# Side-chain edits in a minibinder against a DUF4476 domain protein

The target was a DUF4476 domain-containing protein from Porphyromonas macacae.

Target sequence: MKRIILLCTLVVSAAVHLGAQNRISGLSVFSNRQPIIVFINDVQVCEPTLSCFIANLENDSYRVRVMALSSGRNGMFSPVFESFVFYSGFGVKQIDVTPYIPHENIPNPPYEPPYPPNRGGGYDTGWQNSRGYRLQPMPAETYANLKNKIAECTFESDYERAFDLMVPAYGITASQFRELLSMPSFDDRRKVIARHLVPQIIDIENCNLSKVCDFSSTEKEIHKQLKAELESRKNRNR

Starting binder sequence: MIVEYKNIRLEIEPIEDDPNKVKVIAYTLDEDGNVLSSKEMEVEEPPEPGEFFDDDENGLAFRVDVDGITIVFKVKIEE

Co-folded model of the target and the binder:
């Protein structure tokens, strides 16, 4: 009978490893809306879930296929992503499939994160941001209200009032951030939005600013803010 | 074996007399790395056996669901 090599020596190595912050490695495939099923090299690796992390992957290219639950009541899963994905063998490579999930005609219920039976007390699933908050996903109704308030803003002070009403522990996704940045016609408004909301982005590594800004200088400025926020989170959550 | 992702740490240990199972202690952590909660479980290889990722090594794949996150990991088998 073969034995699994997970000896007490791994426990000792784990204690030393905890002092080395960048040892998390693997492929993260996730959705911020609908449950997904992930296939790696045509093998189903999960039951329906919002986030699937595949640890201990070797340096290779993997065929990643994702099916997402329809937001209708029929319970069907539909393909939303398929690509060969190169994994370097180091760090966490993230694939956010949320943008590929079709919008549905059925209104979204108020957003609540999935509740696994063993979730910790008041503990959030993310790092503290630069403002000291462990971000929770913003409920869908709250996000819709934020979008409506941003659409009504004319002056910088309007934006500041809208953002002052936000619950500080509520975060938005990179996809939502991109959506909000795309609403104003001018980059000076985009800079205001970024200044207030970059700290509130949950999956900040997934931000995509392509074709959002009018000027490359604005895009560079916002990228600098994103990088600074990520570095702040790494320092806080060592 | 340790697997960490987000605020979750899995400590994975072999079960002496059963090569198709592992013991997993799942922790949720705070910002300083202190344990907020823990859960111990035995995890079996899924019913549809087989090598995912086209791997010929003596490895078994396992998965654990914690806080709405599915973590998949492979454990090599010693002969």
């Amino acid at each position: 009978m073969k034995r699994i090599i997970l000896l007490c020596t791994l426990v000792v190595s784990a204690a030393v490893h905890l002092g080395a912050q960048n040892r998390i490695s693997g492929l993260s495939v996730f959705s911020n809306r609908q449950p997904i099923i992930v296939f790696i090299n045509d093998v189903q690796v999960c039951e329906p879930t919002l986030s699937c992390f595949i640890a201990n992957l070797e340096n290779d290219s993997y065929r990643v296929r994702v099916m997402a639950l329809s937001s209708g009541r029929n319970g069907m899963f539909s393909p939303v992503f398929e690509s060969f994905v190169f994994y370097s063998g180091f760090g966490v490579k993230q694939i956010d499939v949320t943008p590929y999930i079709p919008h549905e005609n059925i209104p979204n219920p108020p957003y609540e994160p999935p509740y696994p039976p063993n979730r910790g007390g008041g503990y959030d699933t993310g790092w503290q941001n630069s403002r000291g908050y462990r971000l929770q996903p913003m409920p869908a109704e709250t996000y819709a209200n934020l979008k409506n308030k941003i659409a009504e803003c004319t002056f910088e002070s309007d934006y500041e009032r809208a953002f002052d009403l936000m619950v500080p522990a509520y975060g938005i996704t990179a996809s939502q951030f991109r959506e909000l940045l795309s609403m104003p016609s001018f980059d000076d408004r985009r800079k205001v939005i970024a200044r207030h909301l970059v700290p509130q982005i949950i999956d900040i590594e997934n931000c995509n600013l392509s074709k959002v800004c009018d000027f490359s200088s604005t895009e560079k400025e916002i990228h600098k803010q994103l990088k600074a926020e990520l570095e702040s989170r790494k320092n806080r959550n060592r | 074996m340790i697997v960490e992702y987000k605020n979750i740490r899995l400590e994975i240990e072999p079960i002496e007399d059963d090569p198709n199972k592992v013991k997993v202690i799942a922790y949720t952590l705070d910002e300083d790395g202190n344990v907020l909660s823990s859960k111990e479980m035995e995890v079996e290889e899924p019913p549809e056996p087989g090598e995912f990722f086209d791997d010929d090594e003596n490895g078994l794949a396992f998965r654990v669901d914690v806080d709405g996150i599915t973590i998949v990991f492979k454990v090599k088998i010693e002969e």

All structures here were computed, and every statement about binding is a prediction drawn from them rather than a measurement.

## Trial 1: T70W + E78I

Binder T70, in strand 6, paired backbones with target S51 and F53, touched C46 and hydrogen-bonded to T49; the binder's loop residue E78 grazed target I4. Computed against the starting design, the edits were flat for binding and were dropped. In a shifted pose, W70 lost the hydrogen bond but reached target E47 and C52, while I78 met target R3 and I5. The backbone pairing survived, which may explain why so large a side chain was tolerated.

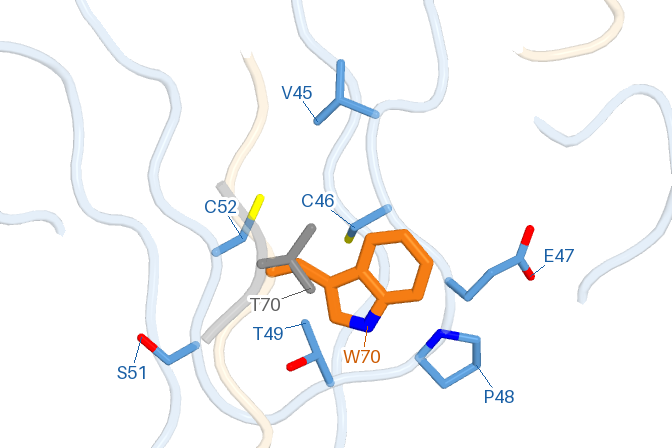
T70W beside target C46, E47, T49 and C52, with the old side chain gray, the new one orange and target residues blue. Throughout, dashed lines are the polar contacts of just the one model drawn; the text follows the consensus of the predictions, so the two can differ.

## Trial 2: T70S

This edit removed a methyl group from the same binder threonine, next to target C46 and T49. Relative to the running best, it seemed to leave predicted complex formation unaffected, and was not kept. S70 retained the backbone pairing and leaned on target C52. The pose moved, and binder R63 lost its salt bridge to target E47, so that bridge looked dispensable.

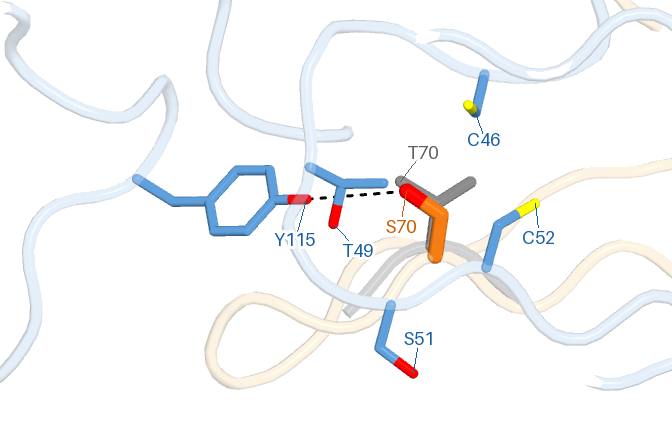
T70S near target C46, T49, S51 and C52, with the old binder laid onto the new pose.

## Trial 3: V66N + D67Y + E78I

Binder V66, in strand 5, and D67, in the following loop, had no steady target contact; E78 only brushed target I4. Predicted affinity turned out far lower, and the edits were discarded. No reliable pose emerged. Since E78I had been tolerated in trial 1, suspicion fell on the other edits, which may have disturbed the turn into strand 6.

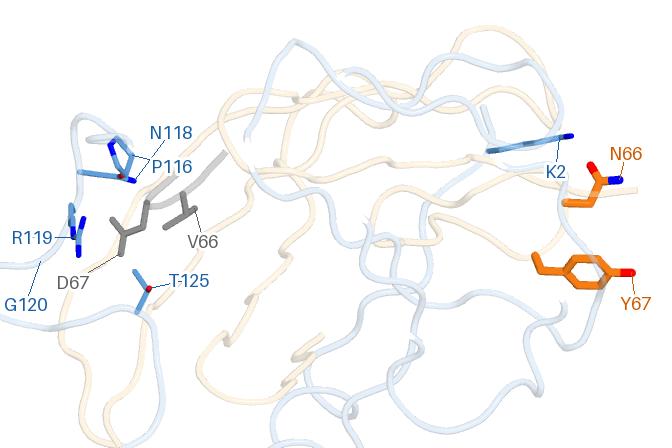
D67Y and V66N near target K2, N118 and R119, with the variant laid onto the earlier design's pose.

## Trial 4: P49L + D55P + T70S

Binder P49, in helix 1, and D55, in a loop, made no lasting target contact, while T70 lay against target C46 and T49. The variant was predicted to be a better binder and became the running best. L49 packed on target V45, P55 stayed clear, and S70 kept the strand pairing. As the pose shifted, binder Y5 and K6 gained hydrogen bonds to target S51. T70S alone had been neutral, so leucine covering a nonpolar valine was a plausible, though unisolated, cause.

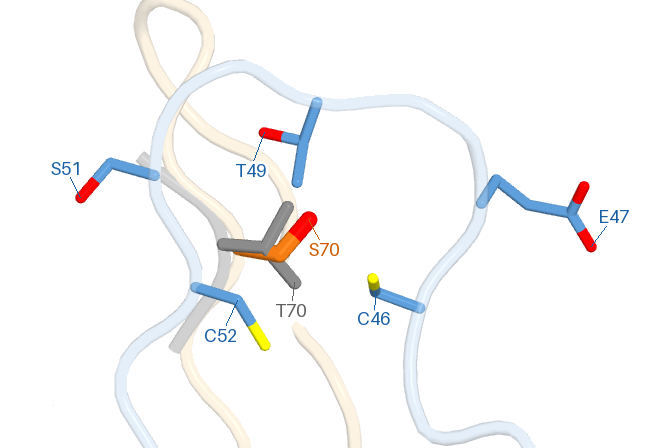
T70S among target C46, E47, T49, S51 and C52.

## Trial 5: R63F

Binder R63, in strand 5, now packed on target C46 and hydrogen-bonded to the backbone of V45. For predicted binding, the edit was detrimental, and arginine stayed. F63 found no steady partner, and the pose moved. A rigid ring probably could not replace a flexible, positive side chain reaching toward the target near acidic E47.

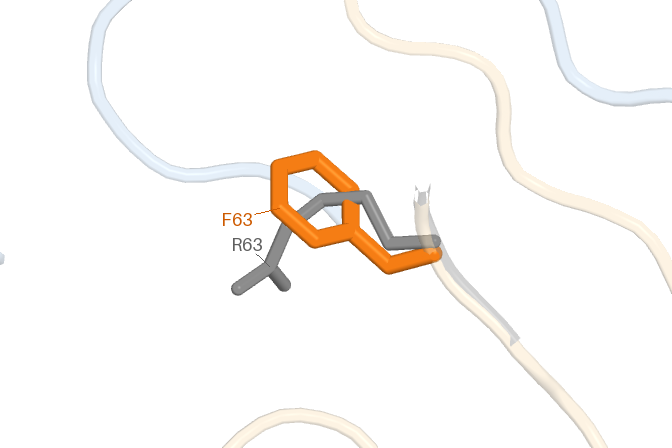
R63F, with the old binder laid onto the new pose and no target residue close enough to draw.

## Trial 6: Y5I + L49V

Binder Y5, in strand 1, packed on target S28 and F53 and hydrogen-bonded to S28 and S51; binder L49 rested on target V45. Computed against the running best, the pair was strongly negative for binding and was rejected. The model could not place the variant confidently. Losing the tyrosine's ring and hydroxyl, shortening the leucine, or both could have been responsible.

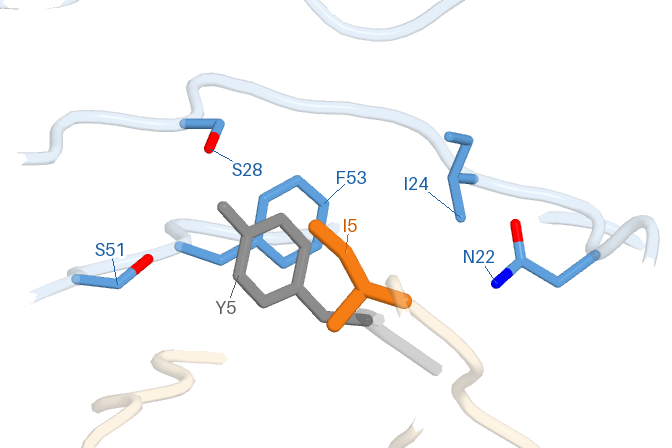
Y5I beside target I24, S28, S51 and F53.

## Trial 7: Y5K

This edit changed only the binder tyrosine lying against target S28, S51 and F53. Relative to the running best, it seemed to disfavor complex formation in the model, so Y5 remained. Again no dependable pose was found. Lysine can donate hydrogen bonds, but it presumably suited this uncharged patch poorly, having no flat face to set against the phenylalanine.

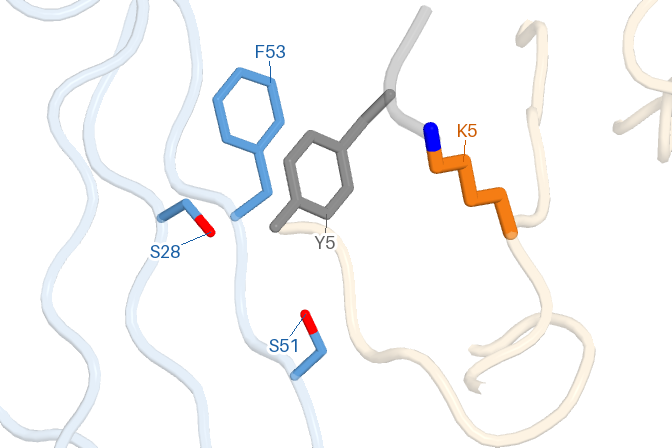
Y5K near target S28, S51 and F53, with the variant laid onto the earlier design's pose.

## Trial 8: G68D

Binder G68, in the loop before strand 6, hydrogen-bonded through its backbone to target T49. Predicted affinity following the edit turned out higher, and D68 was carried forward. In an adjusted pose it kept that bond, packed on target L50 and formed backbone hydrogen bonds with L50 and S51. The benefit probably came from extending the backbone pairing, as no salt bridge appeared.

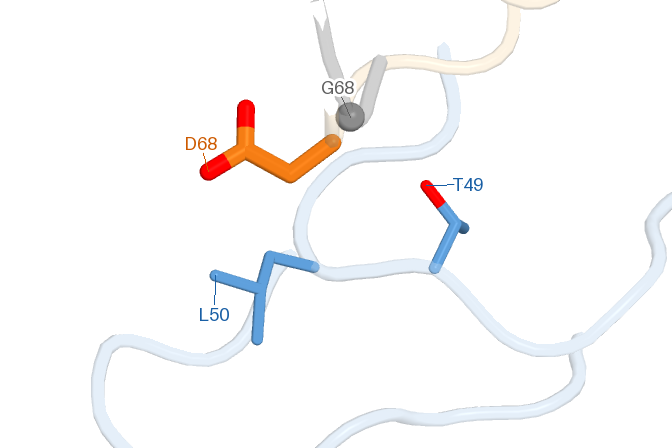
G68D beside target T49 and L50.

## Trial 9: E4D + S70E

Binder E4, in strand 1, packed on target I24, and S70 hydrogen-bonded to target T49 within the paired strand. The variant was predicted to be a much worse binder and was set aside. D4 only grazed target F53. E70 kept its backbone pairing but lost the bond to T49, and binder D68 let go of target L50. A negative charge near target E47 may have been costly, though the shortening at position 4 could also have mattered.

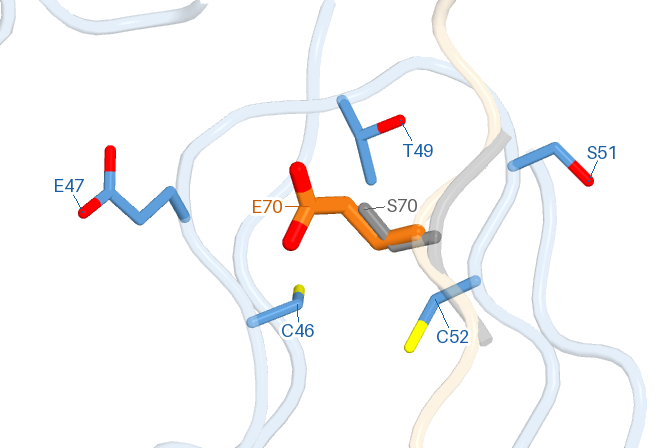
S70E near target C46, E47, T49 and C52, with the old binder laid onto the new pose.

## Trial 10: K6E + D65N

The binder's loop residue K6 lay against target S51, while D65, in strand 5, had no steady contact. For predicted binding, the edits were neutral, and neither was retained. The pose shifted, E6 made only glancing contact with S51, and N65 remained clear of the target. Tolerance of a charge reversal suggested that the lysine contributed little.

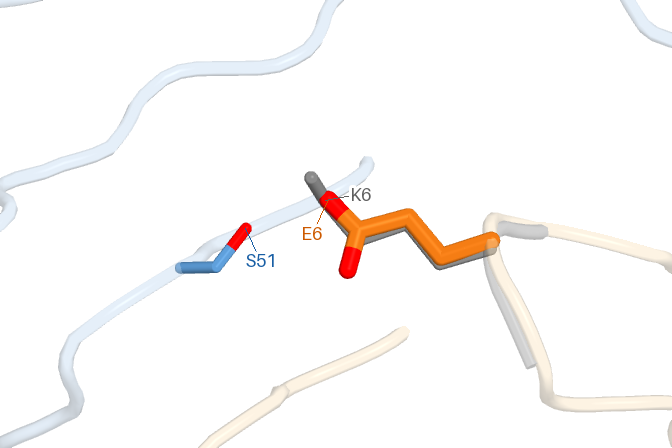
K6E beside target S51, with the old binder laid onto the new pose.

## Trial 11: F52L + E57D

Binder F52, in helix 1, covered target I40, V43, V45, I54 and L57; the binder's loop residue E57 sat near the like charge of target E58. Computed against the running best, the pair was positive for binding and was adopted. L52 packed on just I40 and V45, and D57 remained near E58. The reduced contacts did not explain the gain, although leucine may have fitted the nonpolar patch more comfortably.

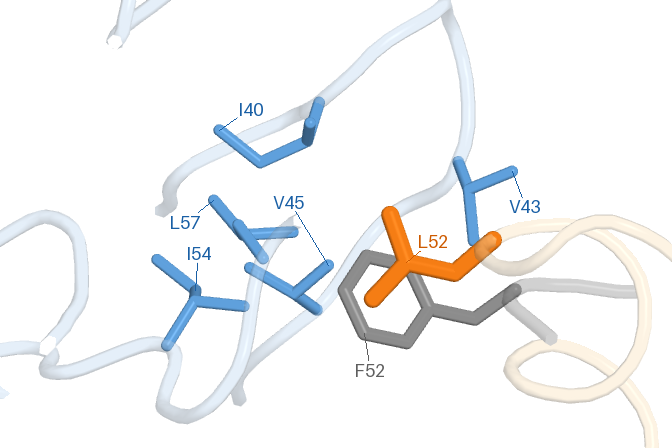
F52L against target I40, V43, V45, I54 and L57.

## Trial 12: G59S + I77P

Binder G59 and I77 lay in loops without steady target contacts. Relative to the running best, the edits seemed to favor complex formation in the model, and both were kept. Neither new residue engaged the target, but the pose shifted: binder K74 packed on target N56 and formed a salt bridge with E58, and the backbone of binder I69 bonded to target T49. The effect was probably indirect, perhaps through less flexible loops.

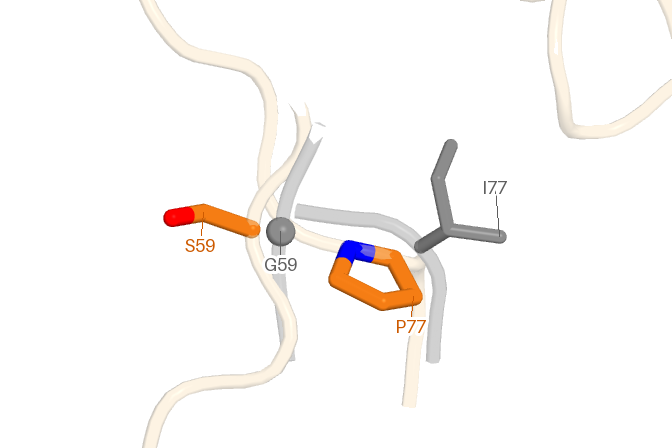
I77P and G59S, with no target residue close enough to draw.

## Trial 13: L49Q + R63Y

Binder L49 packed on target V45, and binder R63 on the adjacent C46. Predicted affinity turned out far lower, and the running best stood. In a shifted pose, Q49 merely brushed target V43, and Y63 scarcely reached V45 and E47. The result echoed the earlier ring at position 63, and polar glutamine may have added to the loss by uncovering V45.

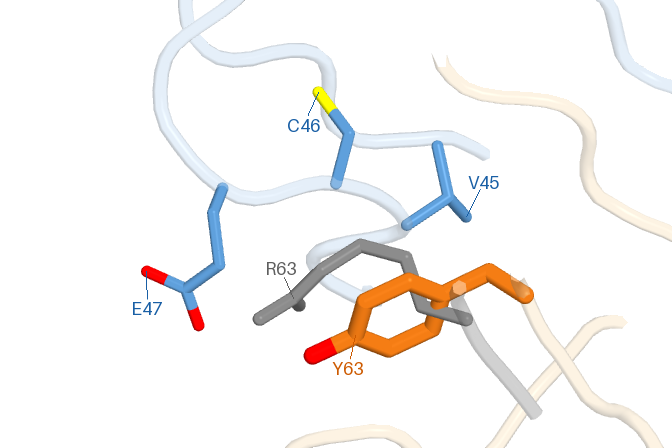
R63Y near target V45, C46 and E47.

## Trial 14: I69L + S70V

In binder strand 6, the backbone of I69 bonded to target T49, and S70 packed on T49 and C52. The variant was predicted to be a worse binder and was not pursued. L69 exchanged its bond for packing on target S51, V70 additionally touched C46, and binder Y5 and K6 stopped packing on S51. Because position 70 had tolerated threonine and tryptophan, size alone was an unlikely explanation; the strand may have been seated less well.

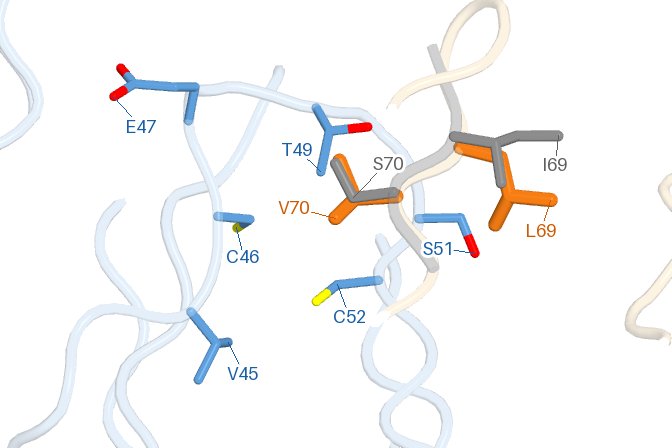
S70V and I69L beside target C46, T49, S51 and C52.

## Trial 15: Y5H + F53I + K74Y

Binder Y5 contacted target S28, S51 and F53. The binder's own F53, in a loop, packed on target L57, and its K74, in strand 6, touched target N56 and paired with E58. For predicted binding, the edits were severely detrimental and were abandoned. The pose changed, with H5 preserving much of the tyrosine's role, I53 only skimming target N41, and Y74 making backbone bonds to target A55 and N56. Losing the L57 packing and the salt bridge plausibly mattered, but the edits could not be separated.

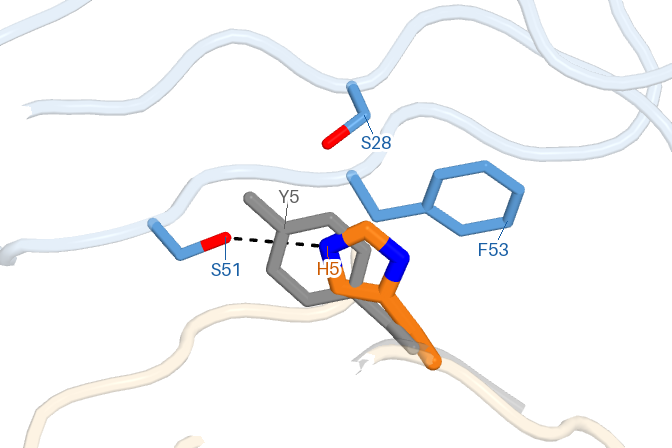
Y5H near target S28, S51 and F53, with the old binder laid onto the new pose.

## Trial 16: V3A

Binder V3, in strand 1, packed on target F53. Computed against the running best, the edit was negative for binding, so valine stayed. The pose shifted, and A3 made only faint contact with target I24. Alanine was probably too short to cover the aromatic ring.

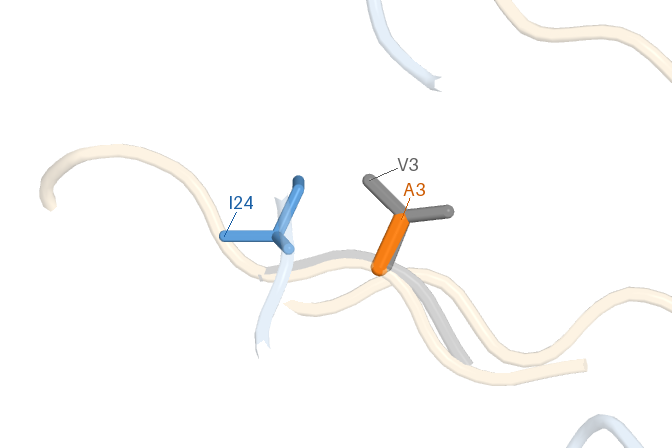
V3A near target I24, with the old binder laid onto the new pose.

## Trial 17: M1F + R9N + E48D

Binder M1, in strand 1, grazed target N56; R9, in strand 2, had no steady contact; and E48, in helix 1, brushed target V43 and Q44. Relative to the running best, the edits seemed to disfavor predicted complex formation, and were dropped. F1 and N9 stayed clear of the target, and D48 only grazed V43. These peripheral contacts explained little, although the pose moved and binder I69 lost its bond to target T49.

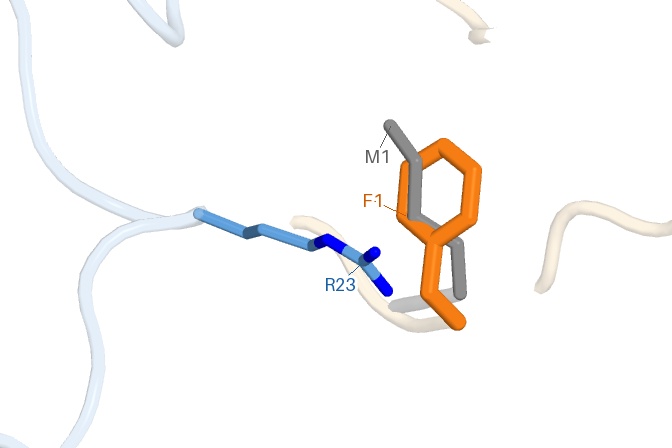
M1F near target R23, with the old binder laid onto the new pose.

## The final design and what the predictions favored

The best design came from trial 12 and carried P49L + F52L + D55P + E57D + G59S + G68D + T70S + I77P. It was predicted to bind far better than the start, with a confidently modelled interface.

Final binder sequence: MIVEYKNIRLEIEPIEDDPNKVKVIAYTLDEDGNVLSSKEMEVEEPPELGELFDPDDNSLAFRVDVDDISIVFKVKPEE

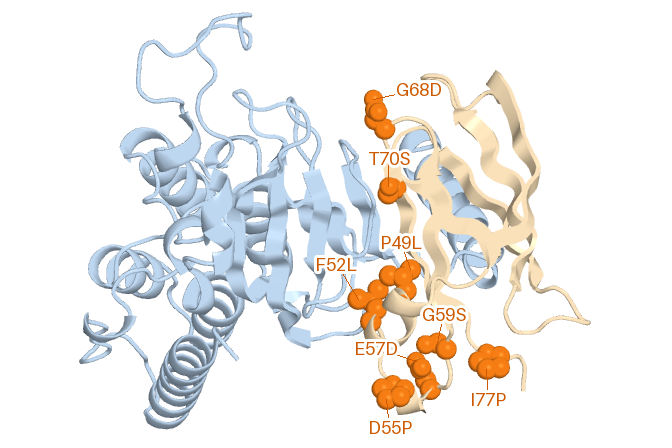
The whole final complex, with the target pale blue, the binder pale orange and side chains that differ from the start as orange spheres.

The predictions favored a binder that paired its backbone with the target, through binder S70 and V72 along target S51, F53 and A55, extended by D68 and I69 toward target T49 and L50. Around that strand they favored nonpolar cover: binder L49, L52 and V72 over target I40, V45 and I54, binder F53 on target L57, and binder V3 on target F53. Tyrosine at binder position 5 supplied a ring for target F53 and a hydrogen bond to S28. Long, positive side chains suited binder position 63, beside target C46, and position 74, opposite target E58.

The clearest changes to avoid were alanine at binder position 3, lysine at 5 and phenylalanine at 63. Evidence from combined edits also argued, less firmly, against a shorter or polar residue at 49, glutamate at 70, altering the turn at 66 and 67, and giving up the binder's F53 and K74.